Designing a minibinder against a Bifidobacterium nucleotidyltransferase family protein

The target is a nucleotidyltransferase family protein from Bifidobacterium.

Target sequence: MTRMMSVSEHVKTADDAPSMAAEHRAEQADLTPGRIASVARPIALRNRVSELYLFGSMARGEGKADSDIDFIYQFAPDANPQIDLIALRDELEHAFGRSVDLVRKTYVTDSQHDRLRELQRVLFANSITSKPMFRIV

Starting binder: QELFEDFSEEELLELADFFYWLLRKNKDLSDKKFRADGFTLILDENGDVYIIDKNGNVVKFSRSSLEEYRRRQ

The predicted pose of the binder on its target:
């Protein structure tokens, strides 16, 4: 059994209703996972994304006003990844007004043939998958 | 400097730079030590990275060496 055989074991839904009541104090800088999900979901769907997960500091409630927003994504089979990734990144960055990092799901889950790349992949996978993620799509 | 049989110095620099980016990306300074595939990677208080292989061989890359690597990429 590997740490990454089931992404869903550490995935939470973007259920953030109680925190919306405090939105008056931090209008644009207060990006909760629920707010990120509501903005990102329609963007992801029209760009042929079949899975989208929020991870990193924003998923843990540790994000700051200048924090990047980190996603793991997977395209639907009918997507053109080279073109659709550019559009996805541009639309997400425009919508949130800050940098967005997009990591392909298969980078996290699939072994690499090159030994250096595989070591990098294992380091990355271990650093993020032991911590909570929020599934958006 | 080839302290490790499996990787060149340039590959170890690339690995150290990746590790540094990974720690910065996650903002988790309490996890300054990672283990994977028998390798141990450590970020110290000075920003220097140590890589220790499965045989205990150690290489160190200073913060300035990592910054220089990034400039010439």
């Amino acid at each position: 059994m590997t740490r990454m055989m089931s992404v869903s074991e550490h995935v939470k839904t973007a259920d953030d209703a109680p925190s919306m009541a405090a939105e008056h104090r931090a209008e644009q800088a207060d990006l909760t996972p629920g707010r990120i999900a509501s903005v990102a979901r329609p963007i992801a769907l029209r760009n042929r994304v079949s899975e989208l997960y929020l991870f990193g500091s924003m998923a843990r409630g540790e994000g700051k006003a200048d924090s990047d927003i980190d996603f793991i994504y997977q395209f639907a089979p009918d997507a053109n990844p080279q073109i659709d990734l550019i559009a996805l990144r541009d639309e997400l960055e425009h919508a949130f007004g800050r940098s967005v990092d997009l990591v392909r799901k298969t980078y996290v889950t699939d072994s690499q043939h090159d030994r250096l790349r595989e070591l990098q992949r294992v380091l990355f996978a271990n650093s993020i998958t032991s911590k909570p993620m929020f599934r958006i799509v | 400097q080839e302290l490790f049989e499996d990787f060149s110095e340039e590959e170890l620099l690339e690995l150290a730079d990746f590790f540094y980016w990974l720690l910065r990306k996650n903002k988790d300074l309490s996890d300054k030590k990672f283990r994977a595939d028998g390798f141990t990677l450590i970020l110290d208080e000075n920003g220097d990275v140590y890589i220790i292989d499965k045989n205990g061989n150690v290489v160190k890359f200073s913060r300035s060496s990592l910054e220089e690597y990034r400039r010439r990429q």

All structures and binding outcomes here are computed, with no experimental measurement behind them.

1. The first candidate makes two replacements in the starting binder, our initial reference: F7Y and L41E. Loop residue F7 rests against target R115, L116 and L119, and strand residue L41 against target L123. The mutant should bind far less avidly than the reference. It cannot be placed reliably on the target, and burying a carboxylate beside a leucine is a plausible cause, although the tyrosine may contribute.

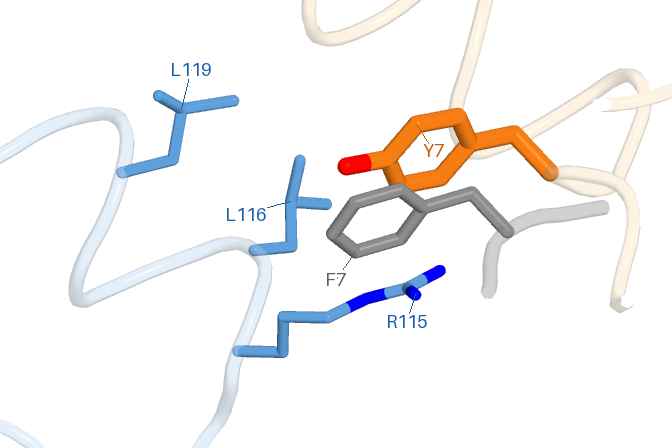
F7Y beside target R115, L116 and L119, with the old side chain gray, the new one orange and target residues blue. In every panel, a dashed line is a polar contact in that particular model; the text counts only contacts that most of the models share.

2. Next come F34T, D37L and F39Y. Strand residue F34 contacts target L123 and S127, loop residue D37 grazes target L119 and V122, and strand residue F39 meets target L119. This variant is a predicted stronger binder and becomes the reference. L37 now lies against target E118, L119 and V122, Y39 keeps its contact, and T34 only brushes target L123. Binder D28 and D31 also reach target K131. Trading an acid for leucine on a largely nonpolar patch probably helps, but the replacements are not separated.

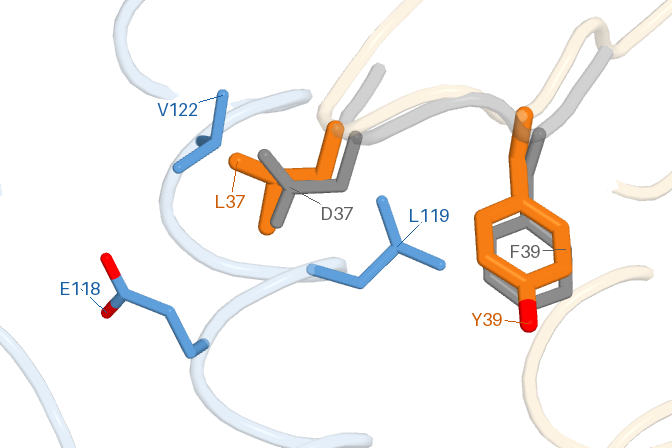
D37L and F39Y with target E118, L119 and V122.

3. E9P and W21R both fall in the binder's first helix, where E9 has no lasting target contact and W21 leans on target F124. The prediction is that binding improves, so both are carried into the reference. Neither new residue holds on to the target, and the contacts do not explain the gain.

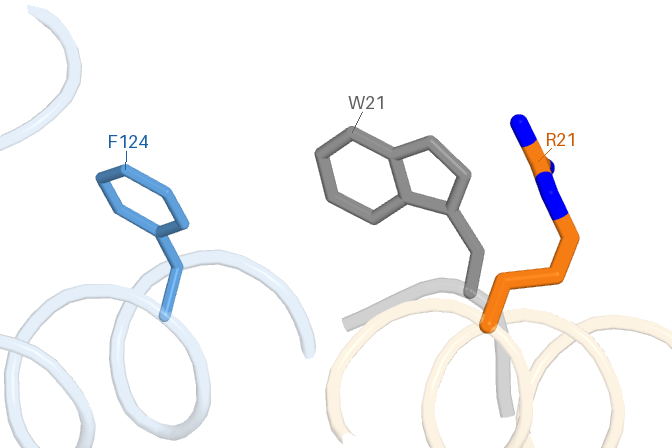
W21R near target F124.

4. L13I, Y50T and S64E alter two helical positions and a strand position, none steadily touching the target. Predicted binding is essentially unchanged, and the reference stays. The new side chains are also off the interface, which probably explains the tolerance.

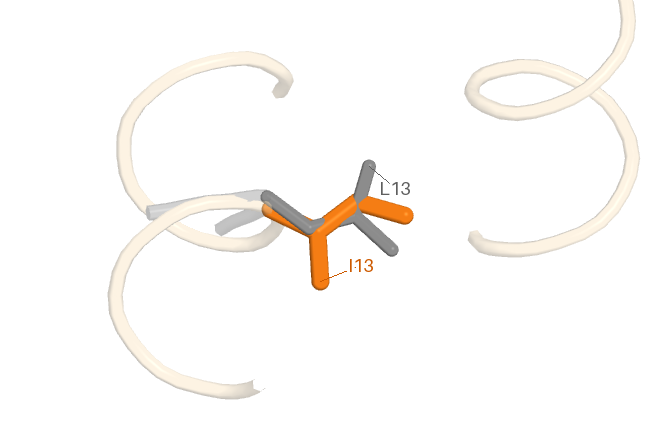
L13I, with no target residue close enough to draw.

5. F18Q is paired with L37D. F18, in the first helix, lies against target Q120 and L123, while L37 covers target E118, L119 and V122. The modelled association deteriorates sharply. Q18 hydrogen-bonds to the backbone of target Q120 but loses L123, and D37 merely skims target L119. Binder L15 and L41 shed contacts too, so one hydrogen bond seems poor compensation for the lost hydrophobic burial.

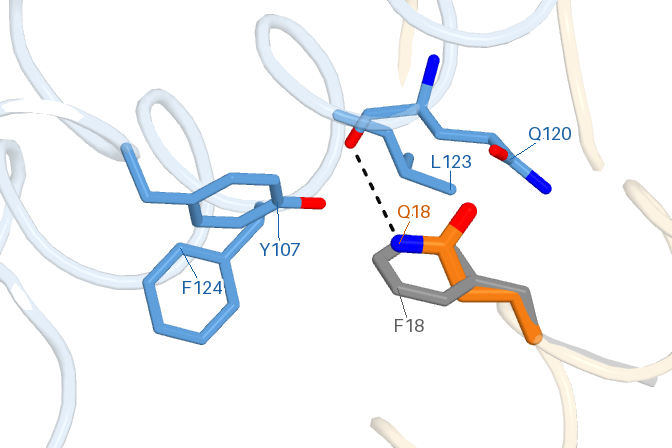
F18Q among target Y107, Q120, L123 and F124.

6. This candidate carries F4L, E5K and L41F. The first two are loop positions without steady target contacts, and L41 touches target L123. The interaction is expected to keep the strength of the reference, which is retained. F41 spans target L119 and L123, suggesting room for a larger hydrophobe but no evident reward.

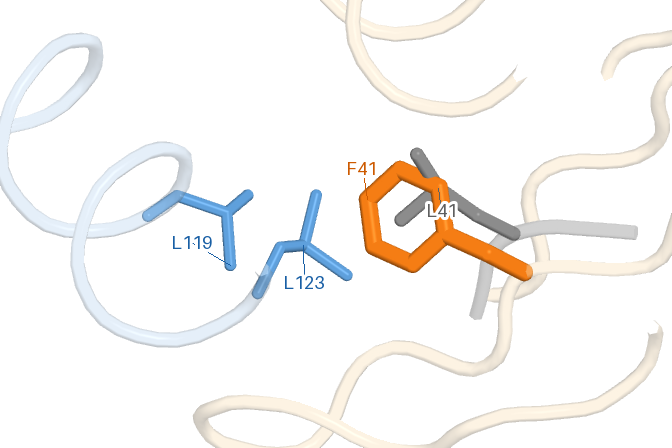
L41F with target L119 and L123.

7. Here we have D6W, N26Y and A36Y. Binder D6 grazes target R115, N26 makes a backbone hydrogen bond with target R60, and A36 sits against target V122 and L123. The mutant should bind much less avidly. W6 settles against target R115, and Y26 adds target F55 and F124. Y36, however, exchanges target L123 for L119, while its binder neighbors L37 and Y39 lose contacts. I suspect the ring is too large for the alanine's place.

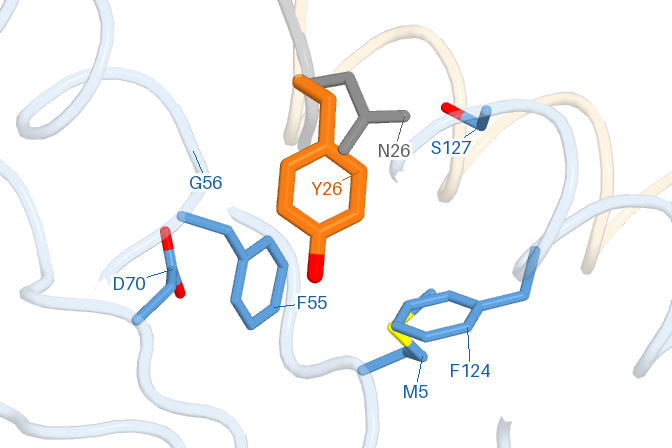
N26Y near target F55, D70 and F124, with the old binder laid onto the new pose.

8. E11F, L22P and A36S come together. In the first helix, E11 contacts target L116, and L22 contacts target L123, F124 and S127; A36 faces target V122 and L123. The variant is predicted to be a far weaker binder. No dependable bound arrangement emerges. Proline within a helix that lines the interface is the obvious suspect, though the other two are not cleared.

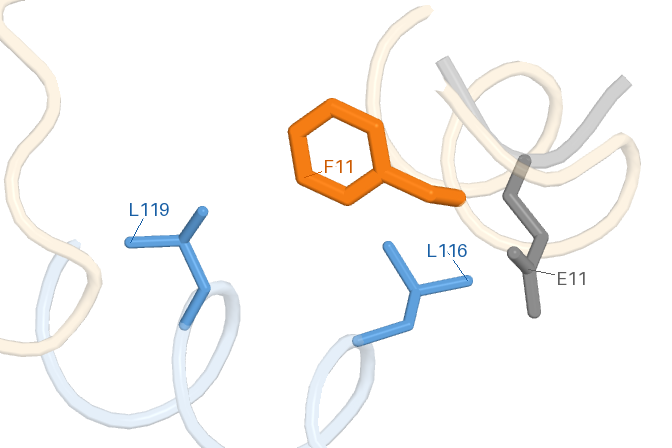
E11F near target L116 and L119, with the variant laid onto the earlier design's pose.

9. Of the positions changed by P9A, D31F and N46D, only loop residue D31 engages the target, touching S127 and forming a salt bridge with K131. Computed binding holds steady, and the reference stands. None of the new residues makes a lasting contact, so that salt bridge looks dispensable.

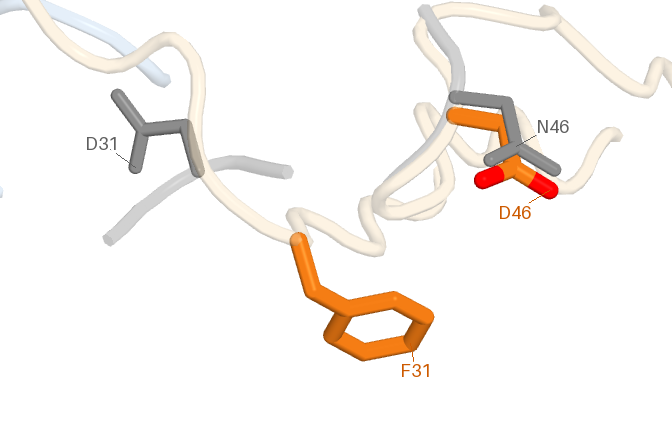
D31F and N46D, with the old binder laid onto the new pose and no target residue close enough to draw.

10. E11M, E14Q and F18Q run along the first helix, where both glutamates contact target L116 and F18 contacts target Q120 and L123. Predicted binding is severely impaired. M11 keeps its contact, Q14 only brushes target L116 and Q120, and Q18 again gains a hydrogen bond while losing target L123. Since L37 is intact this time, suspicion of F18Q grows.

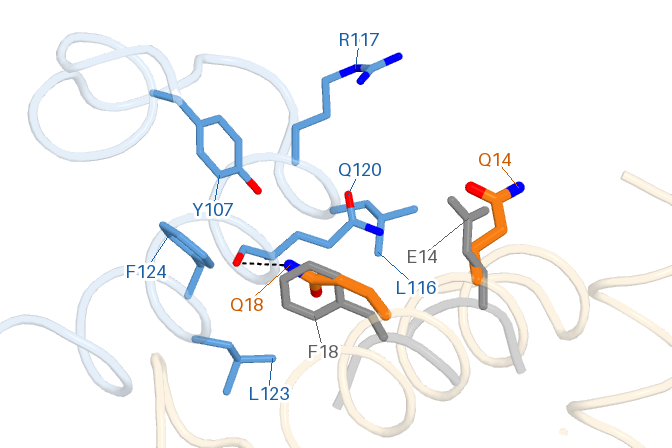
F18Q and E14Q with target L116, Q120 and L123.

11. D31M replaces the binder's partner for target S127 and K131, and K54E reverses a charge in a loop clear of the target. The modelled association seems to hold, leaving the reference in place. M31 retains target S127 without the salt bridge, further evidence that this ion pair contributes little.

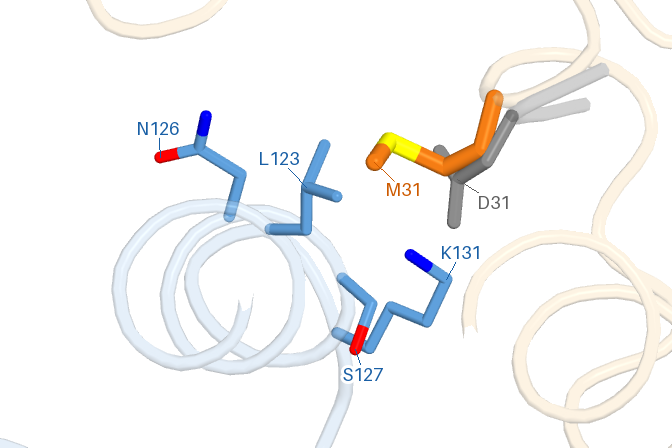
D31M near target S127 and K131.

12. The replacements are F7Y, L15N and R35Q. F7 meets target R115, L116 and L119, helical L15 shares the two leucines, and strand residue R35 grazes target N126. The interaction is predicted to lose a great deal of strength. Y7 makes hydrogen bonds along target D114 to L116, and Q35 still grazes target N126, but both Y7 and N15 lose target L119. Uncovering that leucine is the likely cost.

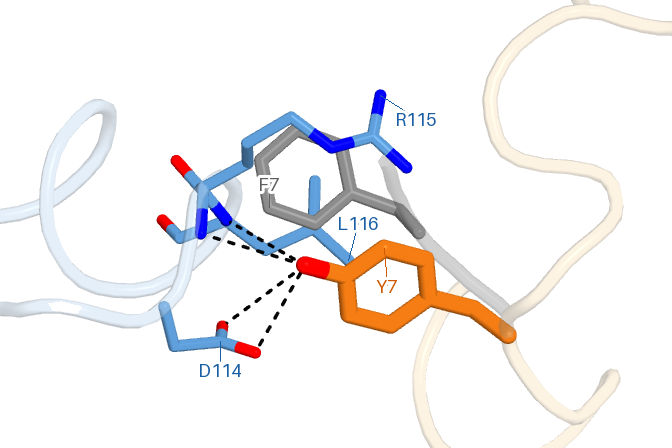
F7Y beside target D114, R115 and L116, with the old binder laid onto the new pose.

13. L41F, at the contact with target L123, is now combined with D48N, a strand position off the interface. The mutant should bind about as well as the reference, which we keep. F41 again reaches target L119 and L123, supporting the idea that either hydrophobe serves.

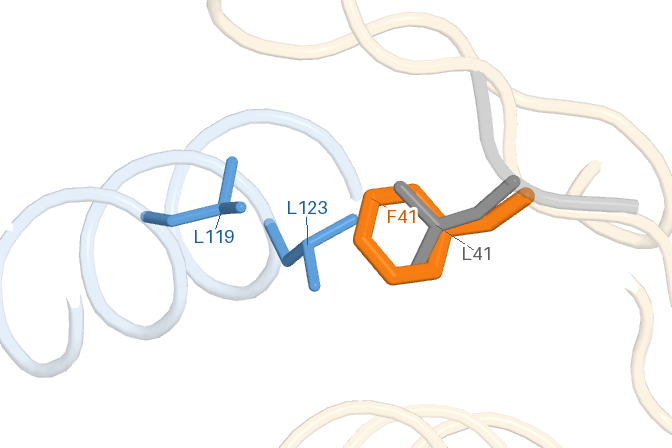
L41F against target L119 and L123.

14. E14Q, F18M and L37V alter the residues facing target L116, target Q120 and L123, and target E118, L119 and V122, respectively. This is a much weaker predicted binder. Q14 makes only glancing contact, M18 trades target L123 for F124, and V37 no longer reaches target E118. Hydrophobicity alone is apparently insufficient, and shape and reach probably matter too.

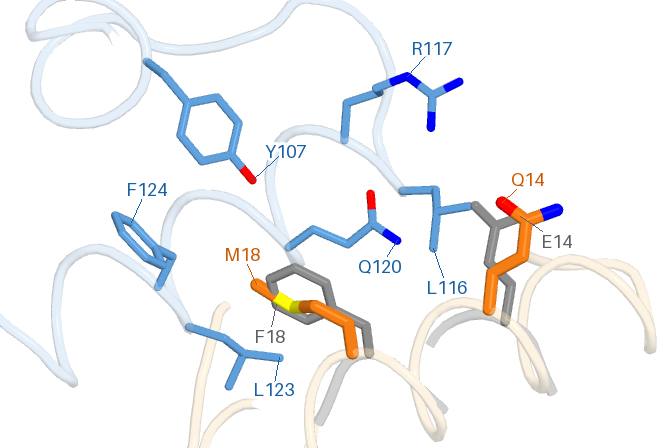
F18M and E14Q with target L116, Q120, L123 and F124.

15. E11I and A36G change the binder's contacts with target L116 and with target V122 and L123. In the prediction, binding deteriorates badly. I11 preserves its contact, whereas G36 only skims the target helix, and binder F18 loses target L123. Removing the methyl group may leave a gap or loosen the strand, though E11I could share the blame.

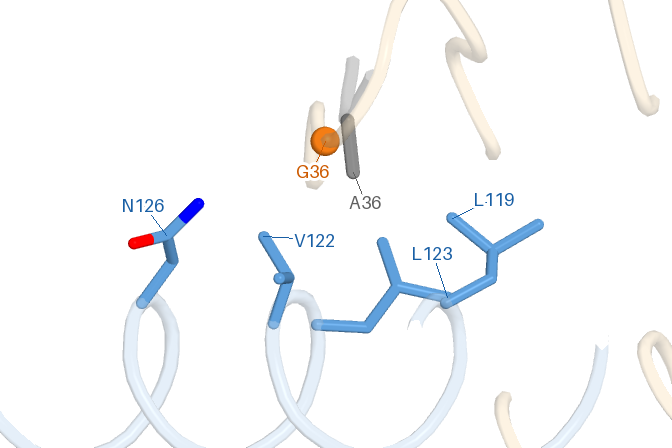
A36G opposite target L119, V122, L123 and N126.

16. L22Y and N26F put rings where L22 touches target L123, F124 and S127 and N26 bonds through the backbone to target R60. Computed binding is heavily impaired. F26 finds target F55, D70 and F124 but loses the hydrogen bond, and Y22 has no stable contact at all. The tyrosine probably cannot fit the leucine's site.

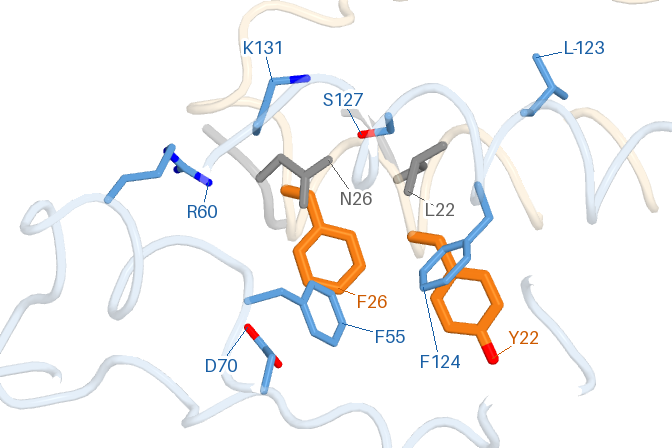
N26F and L22Y with target F55, R60, L123 and F124.

17. N26Y, at the link to target R60, is joined by L37K, over target E118, L119 and V122. The predicted association holds, and the reference is unchanged. Y26 keeps the backbone bond and adds target F55, D70 and F124. K37 retains all three partners, presumably because its long aliphatic stem stands in for leucine and its charge suits the glutamate. This also makes N26Y an unlikely sole cause of the loss in candidate 7.

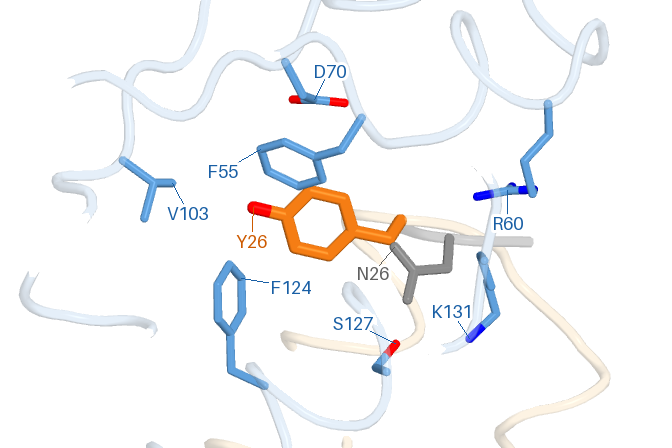
N26Y with target F55, R60, D70 and F124.

18. D31W and L37A replace the loop residues contacting target S127 and K131 and target E118, L119 and V122. The interaction is expected to lose strength against the reference. W31 makes no lasting contact, and A37 just grazes target L119. Because other replacements of D31 are tolerated, shortening L37 is the likelier cause.

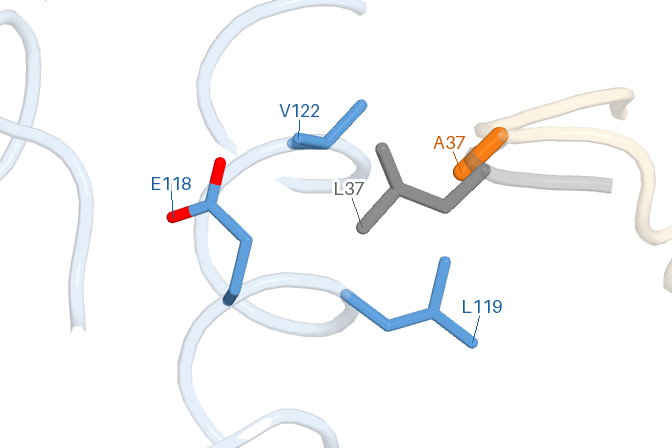
L37A facing target E118, L119 and V122.

19. F18I, A36I and L37E change three residues that together cover target E118, L119, Q120, V122 and L123. The mutant should bind far less avidly. I18 loses target L123, I36 extends to target L119, and E37 keeps only target L119. Crowding at position 36, an acid near target E118 and the missing ring could all contribute.

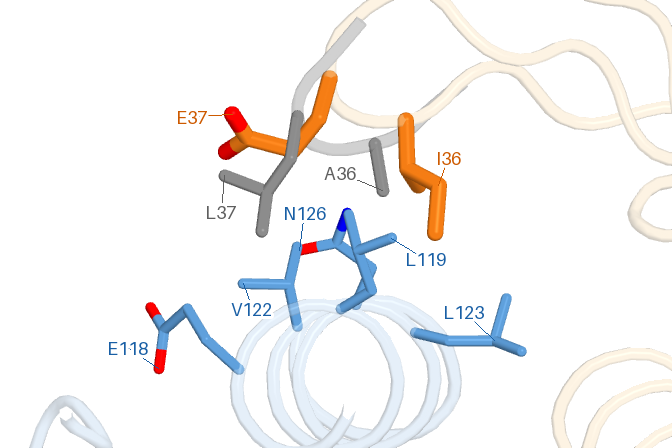
A36I and L37E with target E118, L119, V122 and L123.

The best design is candidate 3, which carries E9P, W21R, F34T, D37L and F39Y and is predicted to bind far better than the starting binder, with a confidently modelled interface.

Final binder: QELFEDFSPEELLELADFFYRLLRKNKDLSDKKTRALGYTLILDENGDVYIIDKNGNVVKFSRSSLEEYRRRQ

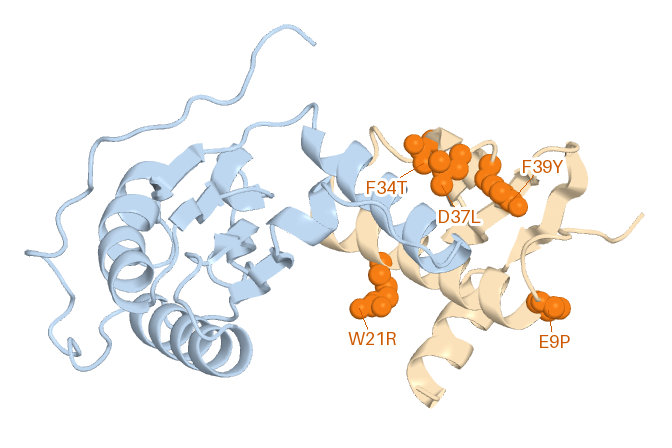
The final complex, with the target pale blue, the binder pale orange and side chains that differ from the start as orange spheres.

The predictions favor close hydrophobic coverage of the target's helical surface at L116, L119, V122, L123 and F124. On the binder, that means phenylalanine at 7 and 18, leucine at 15 and 22, and alanine at 36. Every candidate altering one of these fares much worse, though always with accompanying replacements. Position 37 prefers a side chain with nonpolar reach, leucine or apparently lysine, and position 41 accepts leucine or phenylalanine.

At the margins, the best design keeps E11 and E14 against target L116, Y39 against target L119, and salt bridges from K25 to target D68, D70 and D101, whose importance is untested. Position 26 tolerates tyrosine with the backbone bond to target R60 intact, and position 31 needs no charge. The predictions argue against acids at 37 or 41, short side chains at 37, proline or tyrosine at 22, resizing A36, and giving up burial of target L119 or L123 for a new hydrogen bond.